# Mutating a nanobody against a Eubacteriales sporulation protein

The target was a sporulation protein from Eubacteriales, or possibly one domain of it. The site was made mostly of β-strand residues from two stretches of the chain, with some adjoining loop residues.

Target sequence: MQLPFNHNSLYDVPDVTPDIKKSSSKITIHDNHIIYIENYKCIISCSDTRILVKTKKNTISINGICLKIEYYCPEELKISGNILYINYE

Starting nanobody (VHH): EVQLLESGGGEVQPGGSLRLSCAASGFTFSLRDMSWYRQAPGKQREWVSTINSKGFPIYAESVKGRFTISRDNAKNTLYLQMSSLRAEDTAVYYCATSDTRRGAINDPDSYDYWGQGTLVTVKP

Co-folded model of the target and the binder:
Amino acid sequence: MQLPFNHNSLYDVPDVTPDIKKSSSKITIHDNHIIYIENYKCIISCSDTRILVKTKKNTISINGICLKIEYYCPEELKISGNILYINYE
Amino acid sequence: EVQLLESGGGEVQPGGSLRLSCAASGFTFSLRDMSWYRQAPGKQREWVSTINSKGFPIYAESVKGRFTISRDNAKNTLYLQMSSLRAEDTAVYYCATSDTRRGAINDPDSYDYWGQGTLVTVKP
Repeated sequence: MQLPFNHNSLYDVPDVTPDIKKSSSKITIHDNHIIYIENYKCIISCSDTRILVKTKKNTISINGICLKIEYYCPEELKISGNILYINYE
Repeated sequence: EVQLLESGGGEVQPGGSLRLSCAASGFTFSLRDMSWYRQAPGKQREWVSTINSKGFPIYAESVKGRFTISRDNAKNTLYLQMSSLRAEDTAVYYCATSDTRRGAINDPDSYDYWGQGTLVTVKP
């Protein structure tokens, strides 16, 4: 038996979708306190109230209070704080 | 054992440029995230910029587009190229690092080691 495995997935399911575009970004939000952003291009700027993230197609503005960047790497960014709203710009 | 030594501060006119350096020793520089902070008189330390071990930079909103952080792992040196300087950039500038990756990069309490600082004065 062969099951596809994606080591970056929390779920052990087949993750191959032929139509998923590689330019797409994924935002995961846990309540209003934690955001993960996957497949972003760069972090444009950061303050306690606003973090601006460039993706291939969009600029994403995370707005809140006591915002912190917990970590970032080429493909994943974790933000914590009190998230009030998110804009696409 | 960990040592961070900033240099390159001085007086400049508004609109001017300076390049700050931070010489690092006593740890494996290439594996550490490195940050610049600044402290104006009477104010708390303010995060300026971070460059992670992979070389990806981020900037505080107040300095984006004017400051450039970089690192030279062969020389164990962190840099901050500052341009379009304004009076509000007047501060003592510090480099900082931590032993662990626990804690947010834009929180000064996340940093275990600090340099002595180098003064940047932008004349009114």

None of these binders was made or assayed, so every structure and effect on binding is a prediction.

In the starting complex, the binder's CDR2 and nearby framework lay against target residues I43 to S47, R50, Y72 and P74, while CDR3 met target L67 to E70 and Y72. Each step made one mutation in the incumbent, the best design so far, and was judged against it.

## Step 1: N52W

N52, in CDR2, rested against target Y72 and hydrogen-bonded to it through its own backbone. Tryptophan here made a far poorer predicted binder. The model could not place the variant reliably, perhaps because there was no room for an indole where a small polar amide had been.

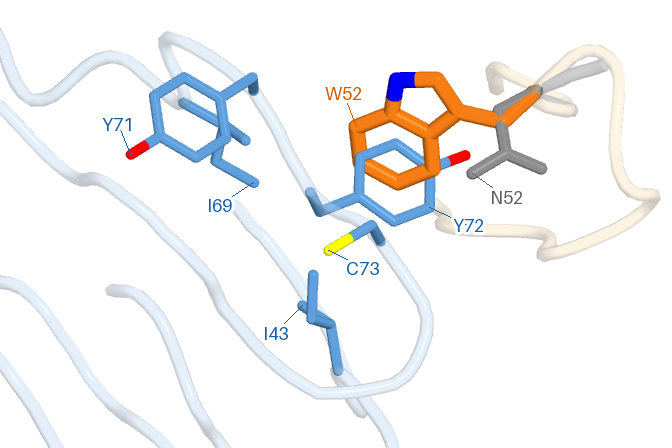
N52W overlaid on the incumbent's pose, with the old side chain gray, the new one orange and target residues, including I69, Y71 and Y72, blue. In every panel, a dashed line is a polar contact in that particular model; the discussion ignores those that don't recur across predictions.

## Step 2: N52M

The same asparagine beside target Y72 became methionine. By the model, this variant was much less likely to bind. It too lacked a dependable pose, suggesting that a flexible hydrophobe could not supply asparagine's shape or polarity either.

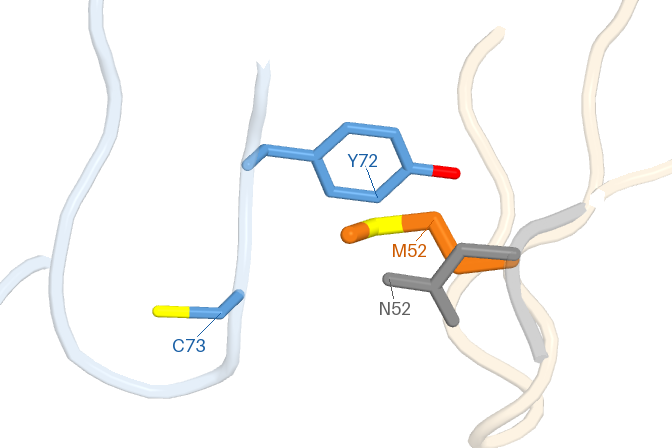
N52M overlaid on the incumbent's pose, beside target Y72 and C73.

## Step 3: N106W

In CDR3, tryptophan replaced N106, which hydrogen-bonded to the backbone of target L67 and I69 and lay against K68. The mutation was predicted to be severely damaging. No convincing complex emerged, probably because tryptophan could not reproduce the amide's pairing with the target main chain.

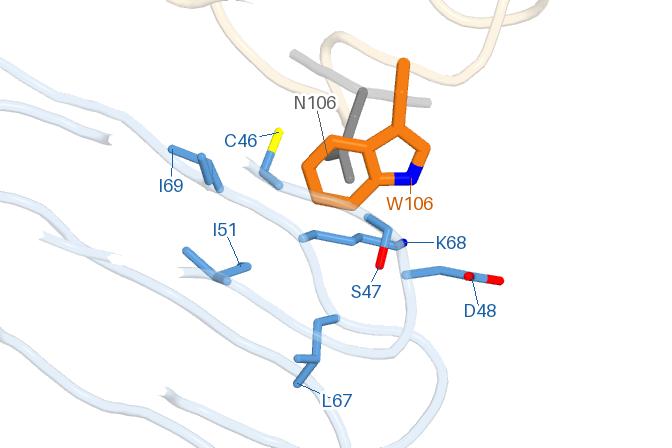
N106W with target C46, L67, K68 and I69.

## Step 4: F56L

F56 in CDR2, changed here to leucine, touched target P74 and bonded through its backbone to target Y72. The result was a far better predicted binder and became the incumbent. L56 kept those interactions and also packed against Y72, so the smaller side chain may have settled where the rigid ring could not.

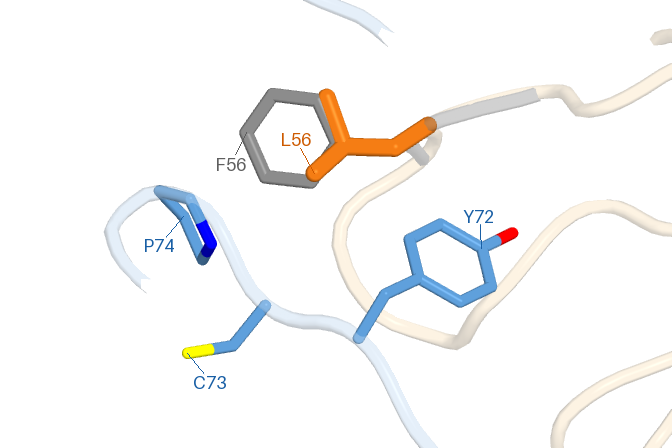
F56L beside target Y72, C73 and P74.

## Step 5: A104S

Serine took the place of A104, a CDR3 residue lying against target K68 and E70. The model made this variant less likely to bind. S104 still touched K68 but traded packing on E70 for a hydrogen bond, which may not have repaid the cost of stripping water from the hydroxyl.

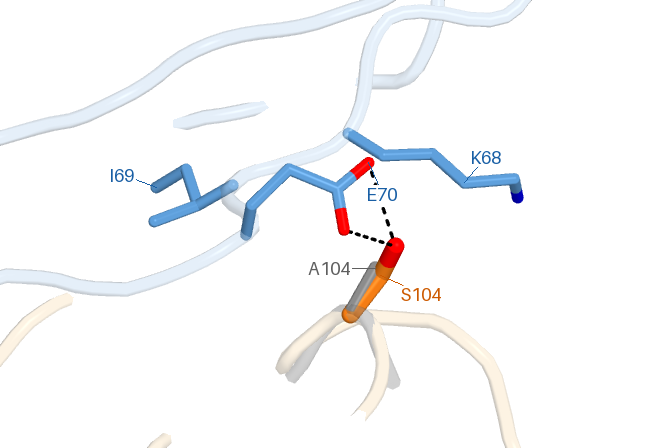
A104S with target K68, I69 and E70.

## Step 6: I105M

I105 in CDR3 paired backbone to backbone with target I69 and packed against both I69 and Y72. Methionine there was predicted to be damaging. The backbone bond and Y72 contact survived, but the packing against I69 went, suggesting that isoleucine's branch filled this hydrophobic patch better.

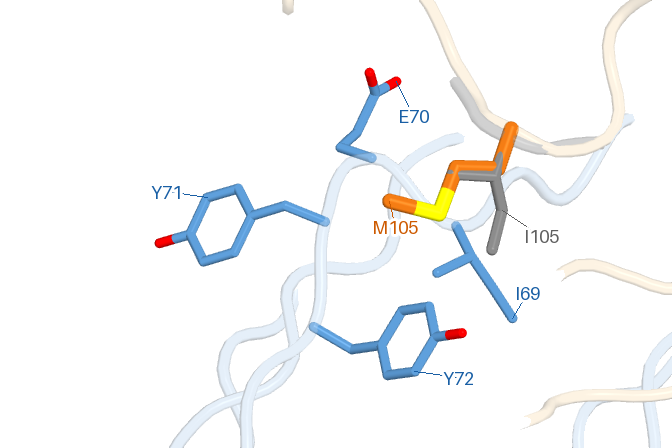
I105M alongside target I69 to Y72.

## Step 7: Y59W

Y59 of CDR2, whose main chain bonded to that of target C46, became tryptophan. This gave a poorer predicted binder. W59 kept the bond, but binder K64 lost a hydrogen bond to the backbone of target I44, so the larger ring may have disturbed its framework neighbour.

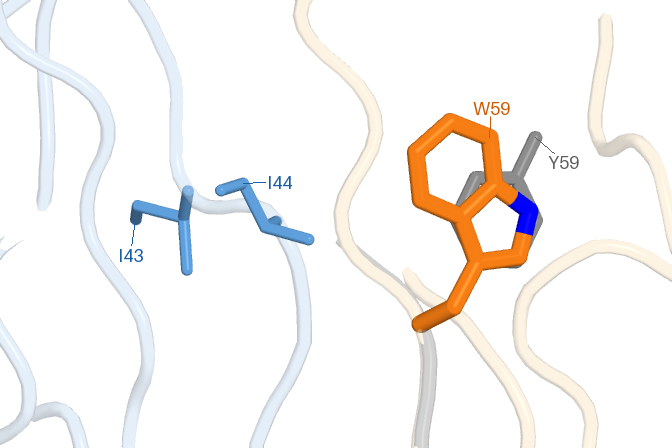
Y59W near target I43 and I44.

## Step 8: I58L

In the incumbent, I58 of CDR2 sat against target I43, I69 and Y72. Changing it to leucine left the nanobody far less likely to bind, by the model. L58 touched the same residues, while packing on target S45 passed from binder K64 to E61. These contacts did not explain so large a loss, though removing a β-branch could have altered the local backbone.

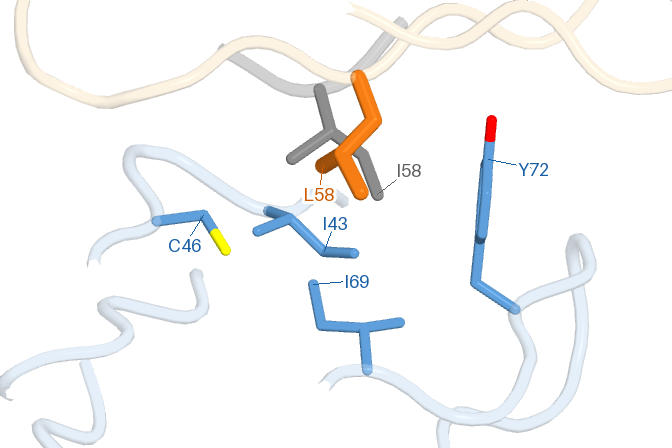
I58L among target I43, C46, I69 and Y72.

## Step 9: N106D

Binder N106, which bonded to the main chain of target L67 and I69, was changed to aspartate. A much poorer predicted binder resulted, with no trustworthy pose. Aspartate has nearly the same shape, so the likely causes were the missing hydrogen-bond donor and a charge placed near backbone carbonyls.

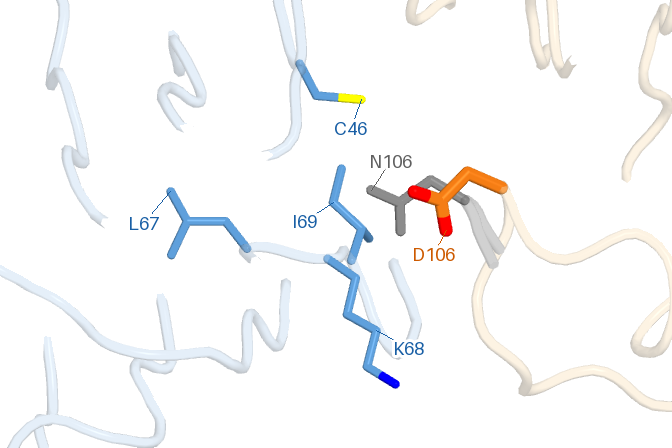
N106D with target C46, L67, K68 and I69.

## Step 10: N52I

Isoleucine replaced binder N52, which in this incumbent also bonded to the backbone of target Y72, besides its original contacts there. The mutation was predicted to be highly damaging, and the variant could not be positioned with confidence. As with tryptophan and methionine, loss of the small hydrogen-bonding amide was a plausible cause.

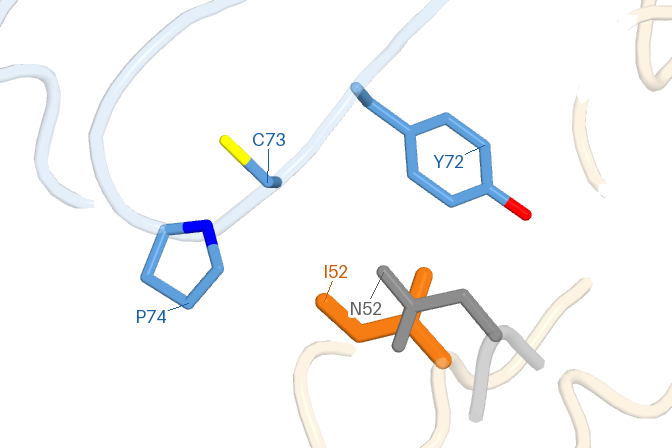
N52I beside target Y72, C73 and P74.

## Step 11: G103T

G103 in CDR3 only grazed target E70. With threonine there, the model found binding far less likely. T103 brushed target I69 and E70, and binder R102 gained a contact with target Y71. Nothing in those contacts accounted for the drop; the loop may have needed a conformation that suits glycine.

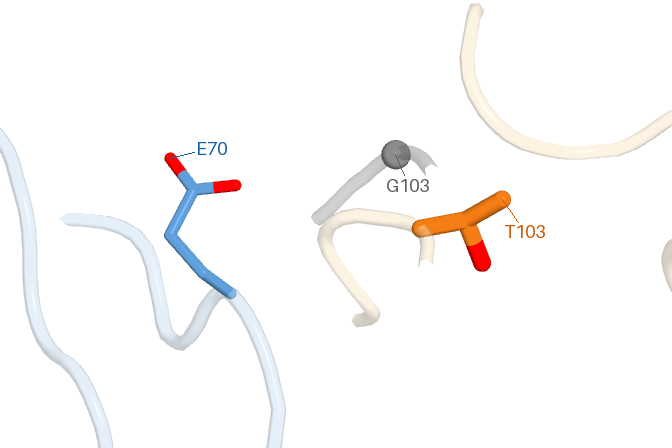
G103T near target E70.

## Step 12: A104R

Binder A104, against target K68 and E70, became arginine. The variant was a poorer predicted binder, although R104 kept both contacts and formed a salt bridge with E70. Like serine's hydrogen bond, this polar interaction may have cost more than it returned, particularly beside the positive K68.

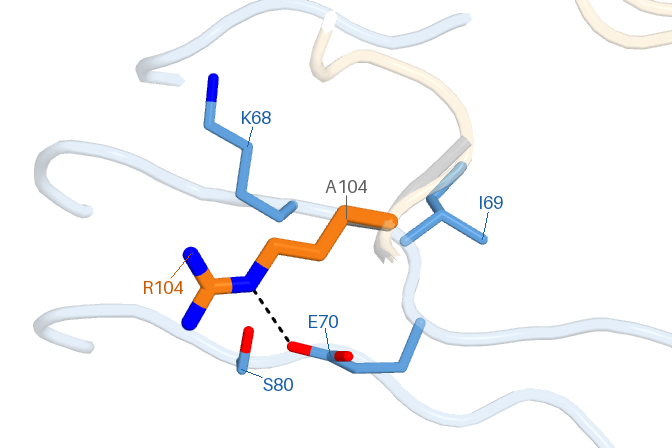
A104R with target K68, I69, E70 and S80.

## Step 13: T50F

Phenylalanine replaced T50, a CDR2 residue in only glancing contact with target Y72. The predicted damage was large. F50 packed against Y72, but binder L56 lost its contact with target P74, as though the added bulk had pushed CDR2 out of position.

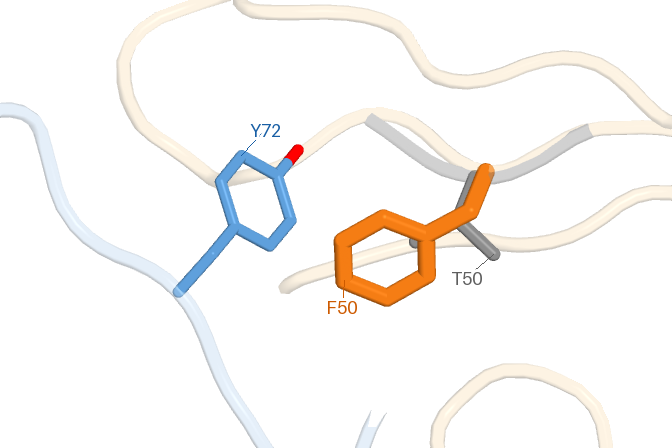
T50F beside target Y72.

## Step 14: I58D

Aspartate was put in place of binder I58, which lay on target I43, I69 and Y72. By the model, binding became much less likely, and no reliable arrangement of the complex was found. Burying a carboxylate against this hydrophobic patch was probably too costly.

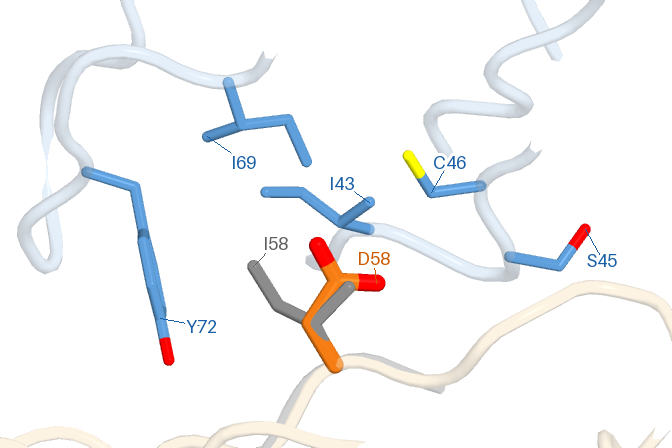
I58D overlaid on the incumbent's pose, among target I43, C46, I69 and Y72.

## Step 15: K54D

K54 in CDR2 had no consistent contact with the target. Reversing its charge with aspartate was predicted to be advantageous, and the mutation joined F56L in the incumbent. D54 rested against target P74. The shorter side chain may have fitted this edge more neatly; no salt bridge appeared, so the role of charge was unclear.

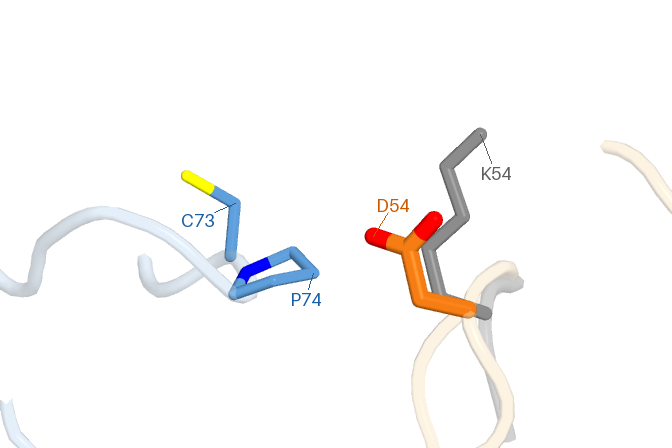
K54D near target C73 and P74.

## Step 16: T100R

T100 in CDR3, which made no lasting contact with the target, became arginine. The mutation was predicted to be tolerated, with essentially no change, and the incumbent was retained. R100 did not engage the target either, which probably explained the indifference.

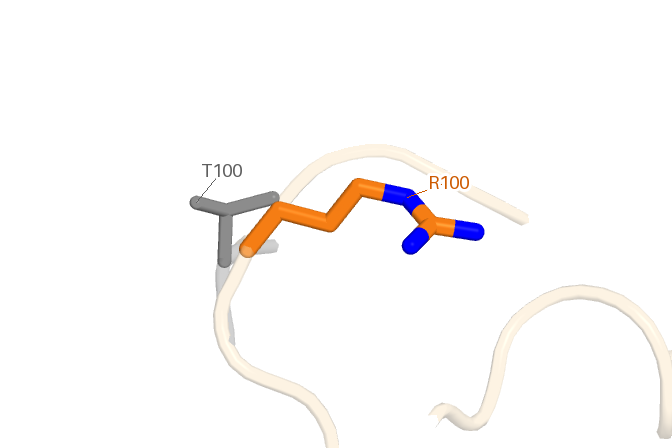
T100R, with no target residue near enough to be drawn.

## Step 17: N106G

Glycine removed the binder's N106 side chain, which had bonded to the backbone of target L67 and I69 and touched K68. This was a far poorer predicted binder. G106 made no stable contact, binder I58 lost touch with target I69, and binder E61 lost its hydrogen bond to target S47. The amide therefore seemed to steady the interface well beyond its own position.

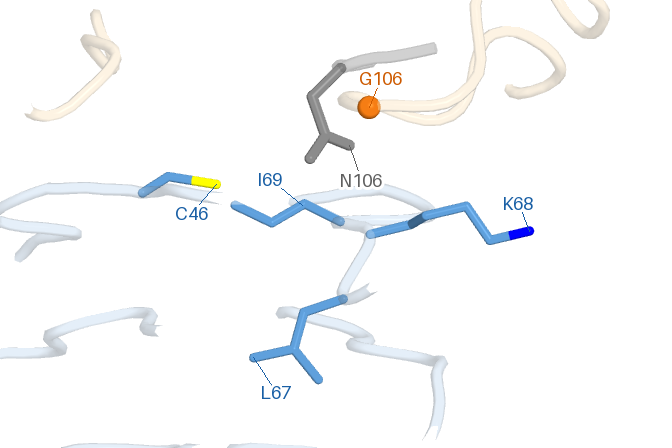
N106G with target C46, L67, K68 and I69.

## Step 18: I58V

Binder I58, against target I43, I69 and Y72, was shortened to valine. The variant was more likely to bind, by the model, and became the incumbent. V58 kept I43 and Y72 but no longer reached I69, so added contact did not explain the gain. Taken with leucine and aspartate, it suggested that the position preferred a compact, β-branched hydrophobe.

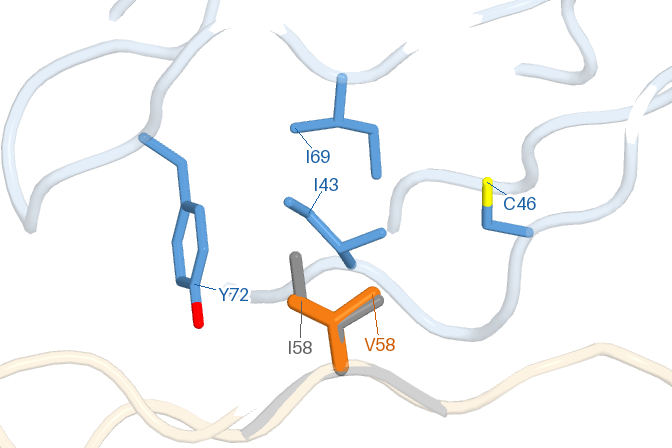
I58V among target I43, C46, I69 and Y72.

## The design with K54D, L56 and V58

The best design of the series carried K54D, F56L and I58V. It was a far better predicted binder than the starting nanobody, and its interface was modelled with confidence.

Final sequence: EVQLLESGGGEVQPGGSLRLSCAASGFTFSLRDMSWYRQAPGKQREWVSTINSDGLPVYAESVKGRFTISRDNAKNTLYLQMSSLRAEDTAVYYCATSDTRRGAINDPDSYDYWGQGTLVTVKP

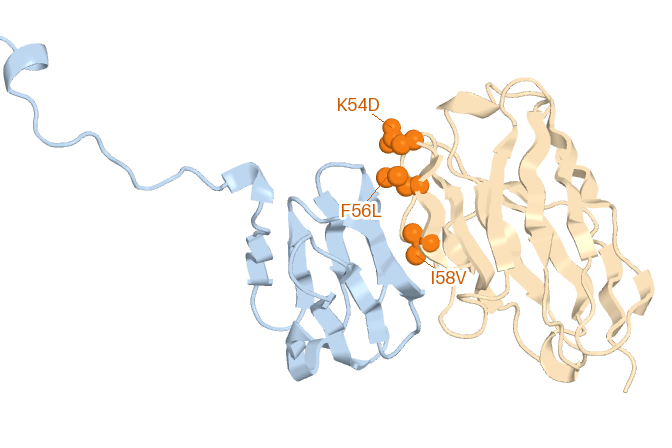
The whole final complex, with the target pale blue, the binder pale orange and the side chains from K54D, F56L and I58V as orange spheres.

## What the target wanted from a binder

The predictions favoured a binder that engaged the target's main chain. Binder Y59 and E61 paired with the backbone of target C46, and binder I105 with that of target I69. The amides of binder N52 and N106 reached the target backbone at Y72 and at L67 and I69, respectively, and every replacement tried for either was predicted to be severely damaging. In the framework, W47, E61 and K64 also met the target around I44 to S47 and R50, but were never varied.

On the hydrophobic surface of target I43, I69, Y72 and P74, the model preferred aliphatic binder residues of particular shapes: leucine at 56, valine at 58 and isoleucine at 105. At its edge, aspartate was favoured over lysine at binder position 54.

The predictions argued against larger side chains at binder T50, Y59 and G103, and against leucine or aspartate at 58. They also favoured keeping alanine at 104, where both replacements gained a polar interaction with target E70 and still gave poorer predicted binders.